Mutating a nanobody against a Roseibacillus SpoVT-AbrB domain protein

Our starting design was a 125-residue nanobody, modelled against a SpoVT-AbrB domain-containing protein from Roseibacillus.

Target: MGVPSQSLEGVADHKLDTKYRVAVPAAWRPASGQSVQLRLLRWKHLKVPVLRAMTHEAFEALIESIATNGDVPTGIRNAQKQAVYGESTSVTLNDQGKLTVPKRTAEDFGFEAGGAVHLIGRGRAFDLVSPAHMEELREKEREILESLYDSVDFG

Starting nanobody: QVQLVESGGGSVQAGGSLRLSCAASGNIDSIFAAGWFRQGPGKEREGVASISRELNLTYYTDSVKGRFTISQDNAKNTIYLQMNSLKPEDTAMYFCAGFVLEENPDTYKLTPVYWGRGTQVTVSS

Computed backbone of the complex, before any changes:
């Protein structure tokens, strides 16, 4: 009940403060306005490093989707689940809408205190992206879009 | 499943403008990008413009650059094609398409998975 029920959409640009906190867009915050714990995953989007934040409910749905993927052998599914847990941690989104990023995690992903953070809505999650990785992500998406003439099958 | 419905087609004199809309419904979370294609009389279907859902990046074919603008309103799950300075050679059936990335980890290609029925645009001399 304390988290938005709508899809997380859009891009926001904020700064990481000296306590390693970043503002989350108001539309993405819990409707209650109360502090909440989120799962923060060390992740990749289009092979670009991102920090992916989601509710515990969305995280458990992700784990369940891995556990029930009948196209993948059980031993591999178990390894995938263990990797996802190992690449995640709990973080606080406080009642003032600030998300705390662990300092080591922020440094590993190229964030600096006082520096920019790009936030990208991903439906049931959002990504935190450093300026350098955001530029890399934009270039990769541009290349994919430019491939329309090469990849479209008109059937 | 995703359903795409185009609207806004019609007839217009050369130099005129039209705005096409494409409303999406269903499980749209699988869509990486959306775009417009067209097929003129006796011609193969060709790409026109595309837009990435999350980063709002755009791509245009050379023949429409500077004249056409693609945009999106993700709150309404709708993409638009503003067509200005229309020419008779822009006459075509215009199709909206939704794209999913192929799962090849070494190459990322857009595969059109969903197509609208199309809307006719006719530009008179």
């Amino acid at each position: 009940m304390g988290v938005p029920s709508q899809s997380l959409e859009g891009v926001a640009d904020h700064k990481l403060d000296t306590k390693y906190r970043v503002a989350v867009p108001a539309a993405w915050r819990p409707a209650s306005g109360q502090s909440v714990q989120l799962r923060l995953l060390r992740w990749k989007h289009l092979k670009v490093p991102v920090l992916r934040a989601m509710t515990h409910e969305a995280f458990e749905a992700l784990i369940e989707s891995i556990a029930t993927n009948g196209d993948v052998p059980t031993g591999i599914r178990n390894a995938q689940k263990q990797a996802v847990y190992g690449e995640s941690t709990s973080v606080t989104l406080n009642d003032q809408g600030k998300l705390t990023v662990p300092k080591r995690t922020a440094e590993d992903f190229g964030f600096e205190a006082g520096g920019a953070v790009h936030l990208i809505g991903r439906g049931r999650a959002f990504d935190l992206v450093s300026p350098a990785h955001m530029e890399e992500l934009r270039e990769k998406e541009r290349e994919i879009l430019e491939s329309l003439y090469d990849s479209v099958d008109f059937g | 499943q995703v359903q795409l419905v185009e609207s806004g087609g019609g007839s217009v004199q050369a130099g005129g403008s039209l705005r096409l809309s494409c409303a999406a419904s269903g499980n749209i979370d699988s869509i990486f990008a959306a775009g417009w294609f067209r097929q003129g009389p006796g011609k193969e279907r060709e790409g026109v413009a595309s837009i990435s859902r999350e980063l709002n990046l755009t791509y245009y074919t050379d023949s429409v650059k500077g004249r056409f603008t693609i945009s999106q309103d993700n709150a309404k799950n709708t993409i638009y094609l503003q067509m200005n300075s229309l020419k008779p050679e822009d006459t075509a059936m215009y199709f909206c398409a939704g794209f999913v990335l192929e799962e090849n980890p070494d190459t990322y290609k857009l595969t059109p998975v969903y197509w609208g029925r199309g809307t006719q645009v006719t530009v008179s001399s």

Residues are numbered sequentially along each chain, without antibody numbering. All structures and effects here came from prediction, and real binding may differ.

The nanobody lay along the target's helical stretch from Leu137 to Ser151. Its CDR2 met Glu141, Leu145 and Tyr149, while CDR3 reached Lys47, Ile144 and Leu148, and framework residues covered Phe154 in the tail. Each nanobody mutant was compared with the reference, the best design so far.

1. The first mutant combined A33F, E103D and P112F. In CDR1, Ala33 had grazed target Leu145; in CDR3, Glu103 had no steady partner and Pro112 rested on Val152. The combination was predicted to improve binding and became the reference. Phe33 lay against target Glu141, Ile144 and Leu145, while Asp103 and Phe112 made no lasting contact. A ring covering the helix was a plausible cause, though it was never tested alone.

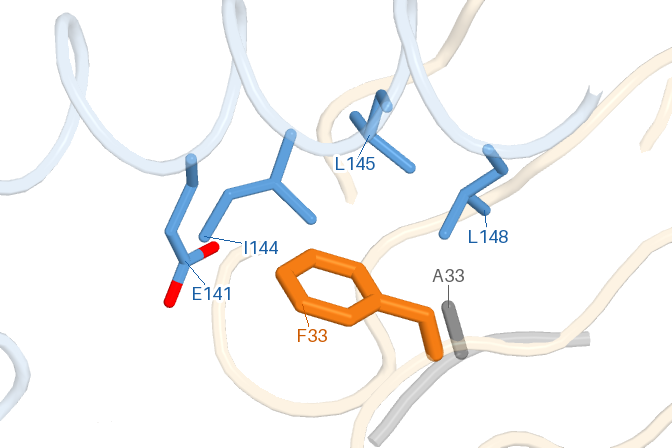
A33F near target Glu141, Ile144, Leu145 and Leu148, with the old side chain gray, the new one orange and target residues blue. The close-ups each come from a single predicted structure, whose polar contacts are dashed; the discussion ignores those that don't recur across predictions.

2. Next came T58F and Y108H. Thr58 in CDR2 had skimmed target Leu145, and Tyr108 in CDR3 had leaned on Leu46, Lys47 and Ile144. Relative to the reference, the pair seemed to disfavor the modelled complex and was dropped. Phe58 still only skimmed Leu145, and His108 held nothing steadily. The smaller, more polar ring may have suited that greasy patch poorly.

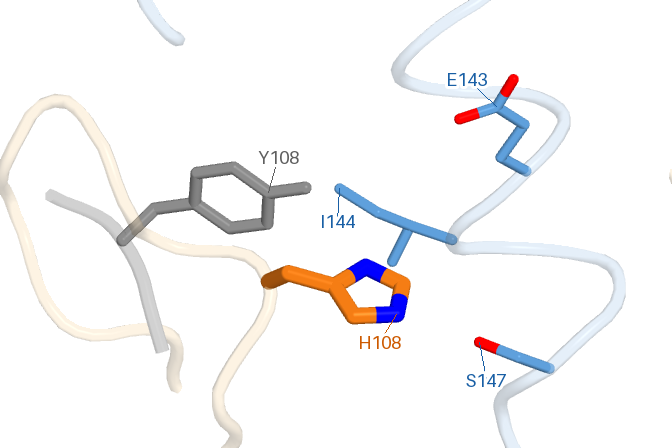
Y108H near target Glu143, Ile144 and Ser147, with the old binder laid onto the new pose.

3. S52G and L110E changed a CDR2 serine hydrogen-bonded to target Glu141 and a CDR3 leucine that brushed Leu148. For predicted binding, they were highly detrimental. The model could not place this mutant reliably. Either the missing hydroxyl or a charge beside a hydrophobic surface could have been responsible.

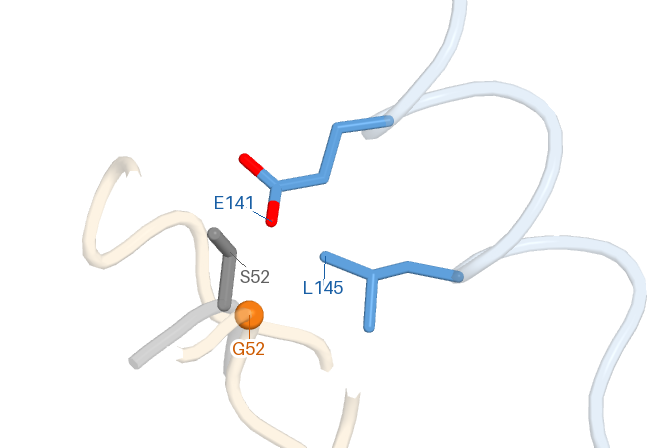
S52G beside target Glu141 and Leu145.

4. L57V shortened a CDR2 side chain resting on target Arg138. It appeared to leave predicted affinity lower. Val57 touched Arg138, Glu141 and Arg142, but the nanobody's Glu54 lost its hydrogen bond to target His45. Wider contact at one position apparently did not offset disturbance nearby.

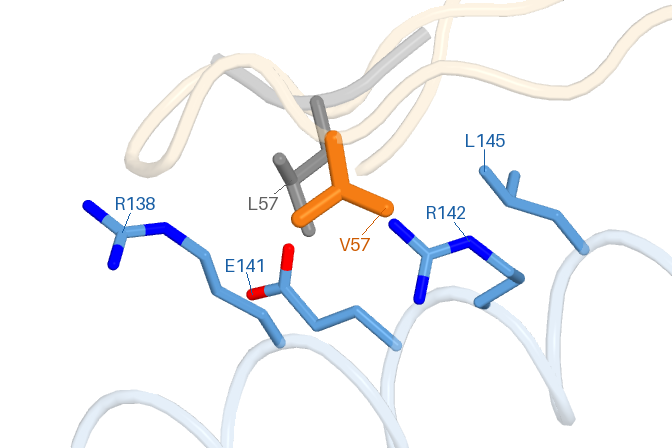
L57V among target Arg138, Glu141, Arg142 and Leu145.

5. T58L replaced the threonine at the edge of target Leu145. In the model, it rendered the nanobody far less sticky, and no convincing pose emerged. So slight a contact did not explain this, and neither did size, since the Phe58 mutant had kept a pose.

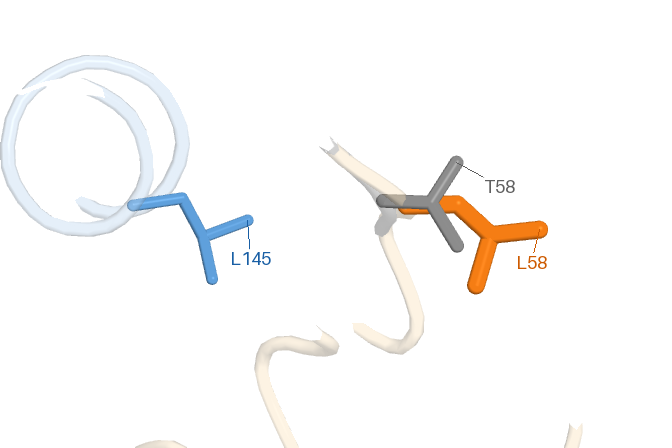
T58L near target Leu145, with the mutant laid onto the earlier design's pose.

6. R53Y was paired with T58L, at CDR2 positions that had just reached target Glu9 and Leu145, respectively. When both were introduced, the predicted complex was much weaker, with no dependable pose. T58L had done that alone, so we learned only that Tyr53 did not rescue it.

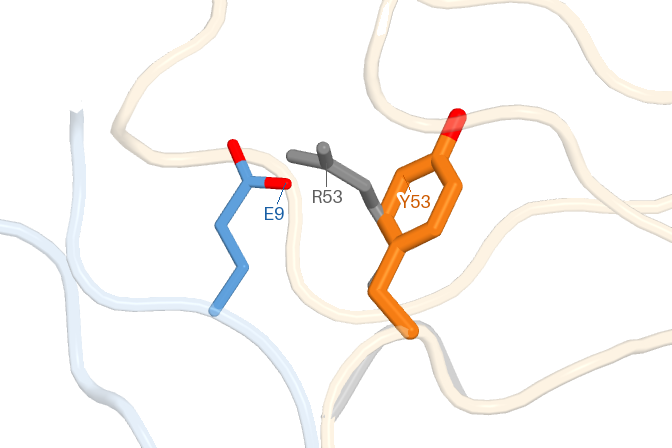
R53Y near target Glu9.

7. S50G and Y108F each removed a hydroxyl. Ser50 in CDR2 had hydrogen-bonded to the backbone of target Leu145, and Tyr108 had covered Leu46, Lys47 and Ile144. Together they were predicted to weaken binding greatly. The pose became uncertain. Phenylalanine preserved the ring, so I suspected the loss of Ser50's bond, but the two were not separated.

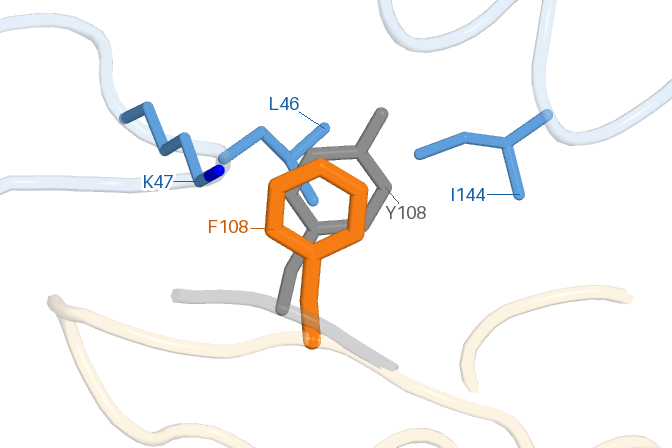
Y108F beside target Leu46, Lys47 and Ile144.

8. P105G removed a CDR3 proline that lay against target Trp43. It seemed to favor complex formation in the model and was carried forward. Gly105 only grazed Trp43 and Lys44, but the nanobody's Asp103 now met target His45. A more flexible loop may have settled better against this edge.

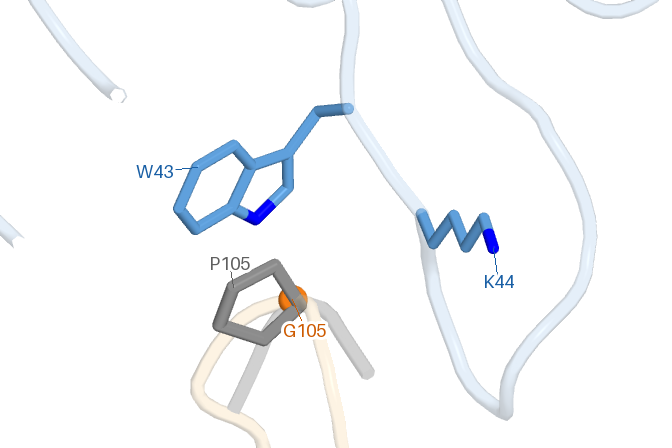
P105G near target Trp43 and Lys44.

9. Y59I came with F112L. Tyr59 in CDR2 had contacted target Leu145, Glu146 and Tyr149, with hydrogen bonds to the latter two; Phe112 had no steady partner. The pair was strongly detrimental to predicted binding. Ile59 kept those neighbors but lost the hydrogen bonds, and Leu112 remained unengaged. This suggested that the site valued tyrosine's polar interactions as well as its bulk.

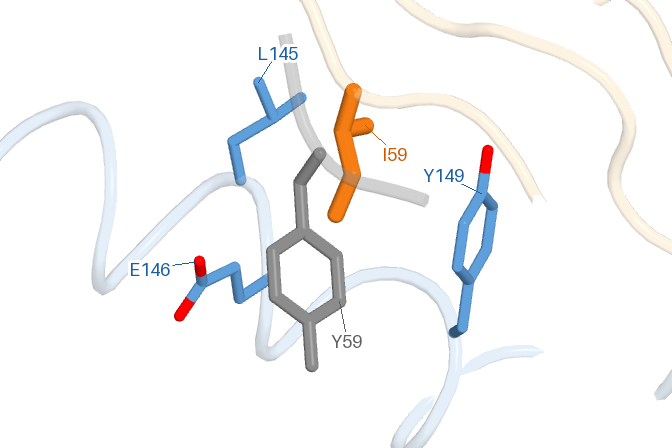
Y59I against target Leu145, Glu146 and Tyr149.

10. S30K and G35L altered CDR1 positions that had no steady contact with the target. They appeared to leave predicted affinity higher, and this mutant became the reference. Lys30 stayed clear, while Leu35 nestled against target Leu148 and Tyr149, and Phe33 now reached Leu148 too. Leucine probably filled a hydrophobic gap, though lysine's share was unknown.

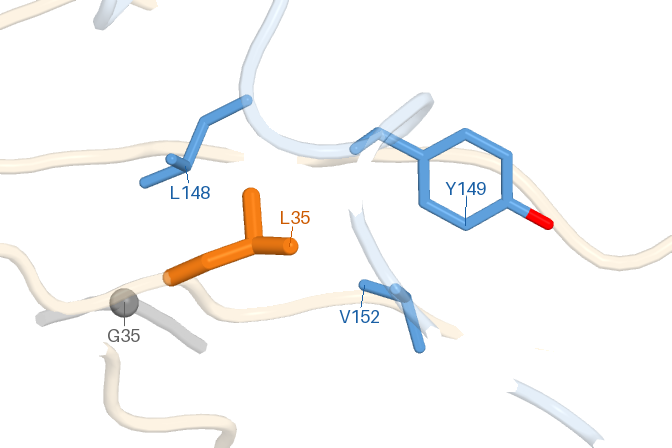
G35L near target Leu148, Tyr149 and Val152.

11. We then saw L55F with D103S. Leu55 in CDR2 had sat on target Met134, Leu137 and Glu141, and Asp103 had hydrogen-bonded to the backbone of Leu46. These mutations rendered the modelled nanobody less sticky. Ser103 kept that bond and Phe55 additionally reached Ile120 and Arg138, but Ser50 lost its bond to target Leu145. The larger ring may have nudged CDR2 out of place.

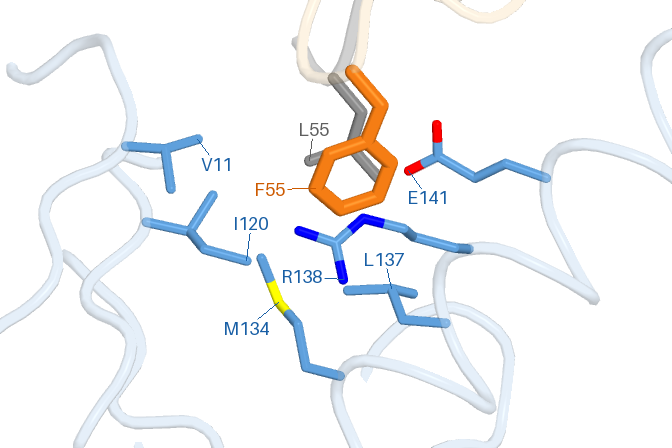
L55F among target Val11, Ile120, Met134, Leu137, Arg138 and Glu141.

12. D106E lengthened a CDR3 acid that brushed target Lys47. When it was introduced, the predicted complex was essentially no different, and the reference stood. Glu106 likewise only brushed the lysine, so extra reach apparently bought nothing.

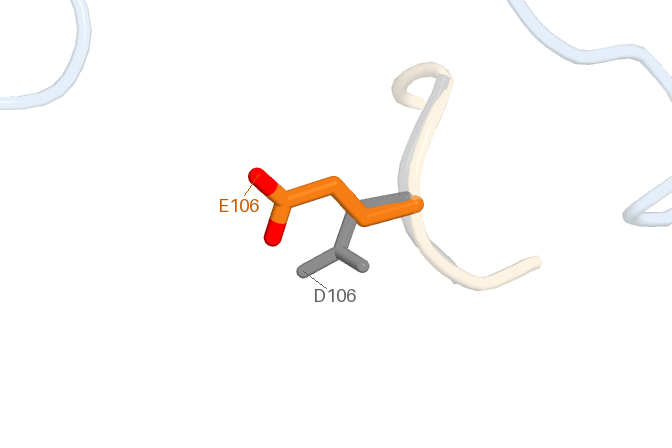
D106E, with no target residue close enough to be drawn.

13. F112P restored the original proline where phenylalanine had by now settled on target Val152 and Asp153. It had no appreciable effect on predicted binding and was not adopted. Pro112 made no lasting contact, suggesting that the ring's contacts had contributed little.

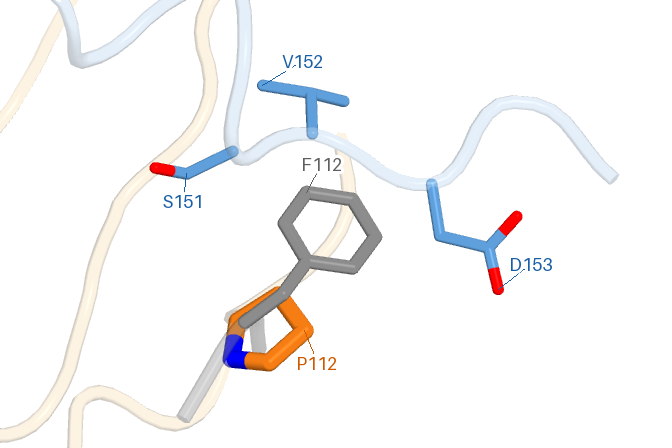
F112P near target Ser151, Val152 and Asp153.

14. I51F and D103N changed a CDR2 isoleucine grazing target Leu145 and the aspartate bonded to Leu46's backbone. They seemed to disfavor the modelled complex strongly. The nanobody shifted: Phe51 had no steady partner, Asn103 merely skimmed target His45, and Leu35 left Leu148. Either new bulk or the lost hydrogen bond could have driven the move.

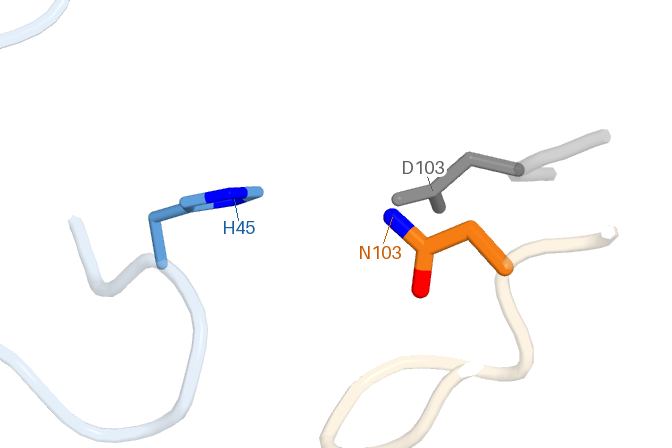
D103N near target His45, with the old binder laid onto the new pose.

15. L55Y, L57V and F99L came together. Leu55 had contacted target Met134, Leu137 and Glu141; Leu57, Arg138 and Arg142; and Phe99 in CDR3, Leu148, Ser151 and Val152. For predicted binding, the trio was very detrimental. Val57 added Leu145, but Tyr55 retained only Met134 and Leu99 only Leu148. Thinner coverage of the helix probably compounded the cost that L57V had shown alone.

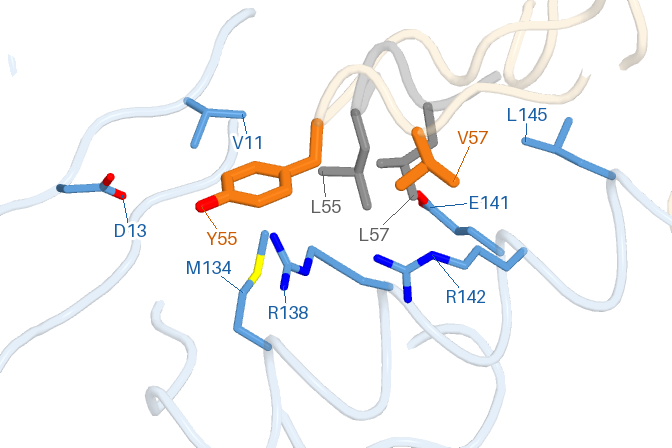
L55Y and L57V near target Val11, Asp13, Met134, Arg138, Glu141, Arg142 and Leu145.

The best design overall was mutant 10, carrying S30K, A33F, G35L, E103D, P105G and P112F. It was predicted to bind far better than the start, with a confidently modelled interface.

Final nanobody: QVQLVESGGGSVQAGGSLRLSCAASGNIDKIFFALWFRQGPGKEREGVASISRELNLTYYTDSVKGRFTISQDNAKNTIYLQMNSLKPEDTAMYFCAGFVLEDNGDTYKLTFVYWGRGTQVTVSS

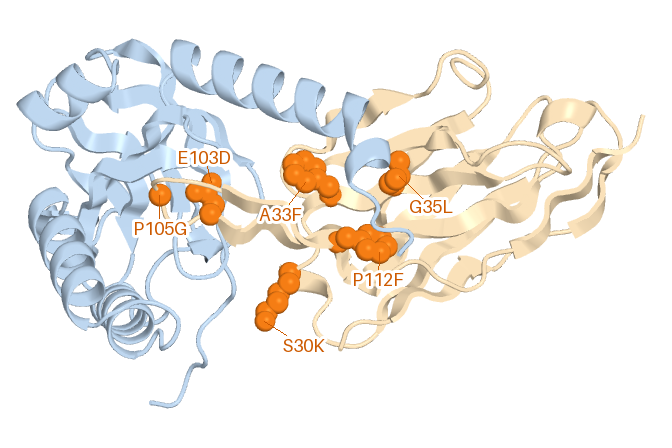
The final complex, with the target pale blue, the nanobody pale orange and side chains differing from the start as orange spheres.

So what did this target want? The predictions favored hydrophobic cover for its Ile144, Leu145, Leu148 and Tyr149, supplied by nanobody Phe33, Leu35 and Phe99, with framework Phe37 and Trp115 on target Phe154. They favored small hydroxyl side chains at nanobody positions 50 and 52, bonding to the target's Leu145 backbone and Glu141, along with leucines at 55 and 57 and tyrosines at 59 and 108. Beside target residues 43 to 47, they preferred a flexible Gly105, while positions 106 and 112 tolerated the alternatives tried.

They argued against Val57 and Leu58 individually. More tentatively, since these came in combinations, they disfavored glycine at 50 or 52, aromatics at 51 or 55, replacing Asp103, and charge at 110.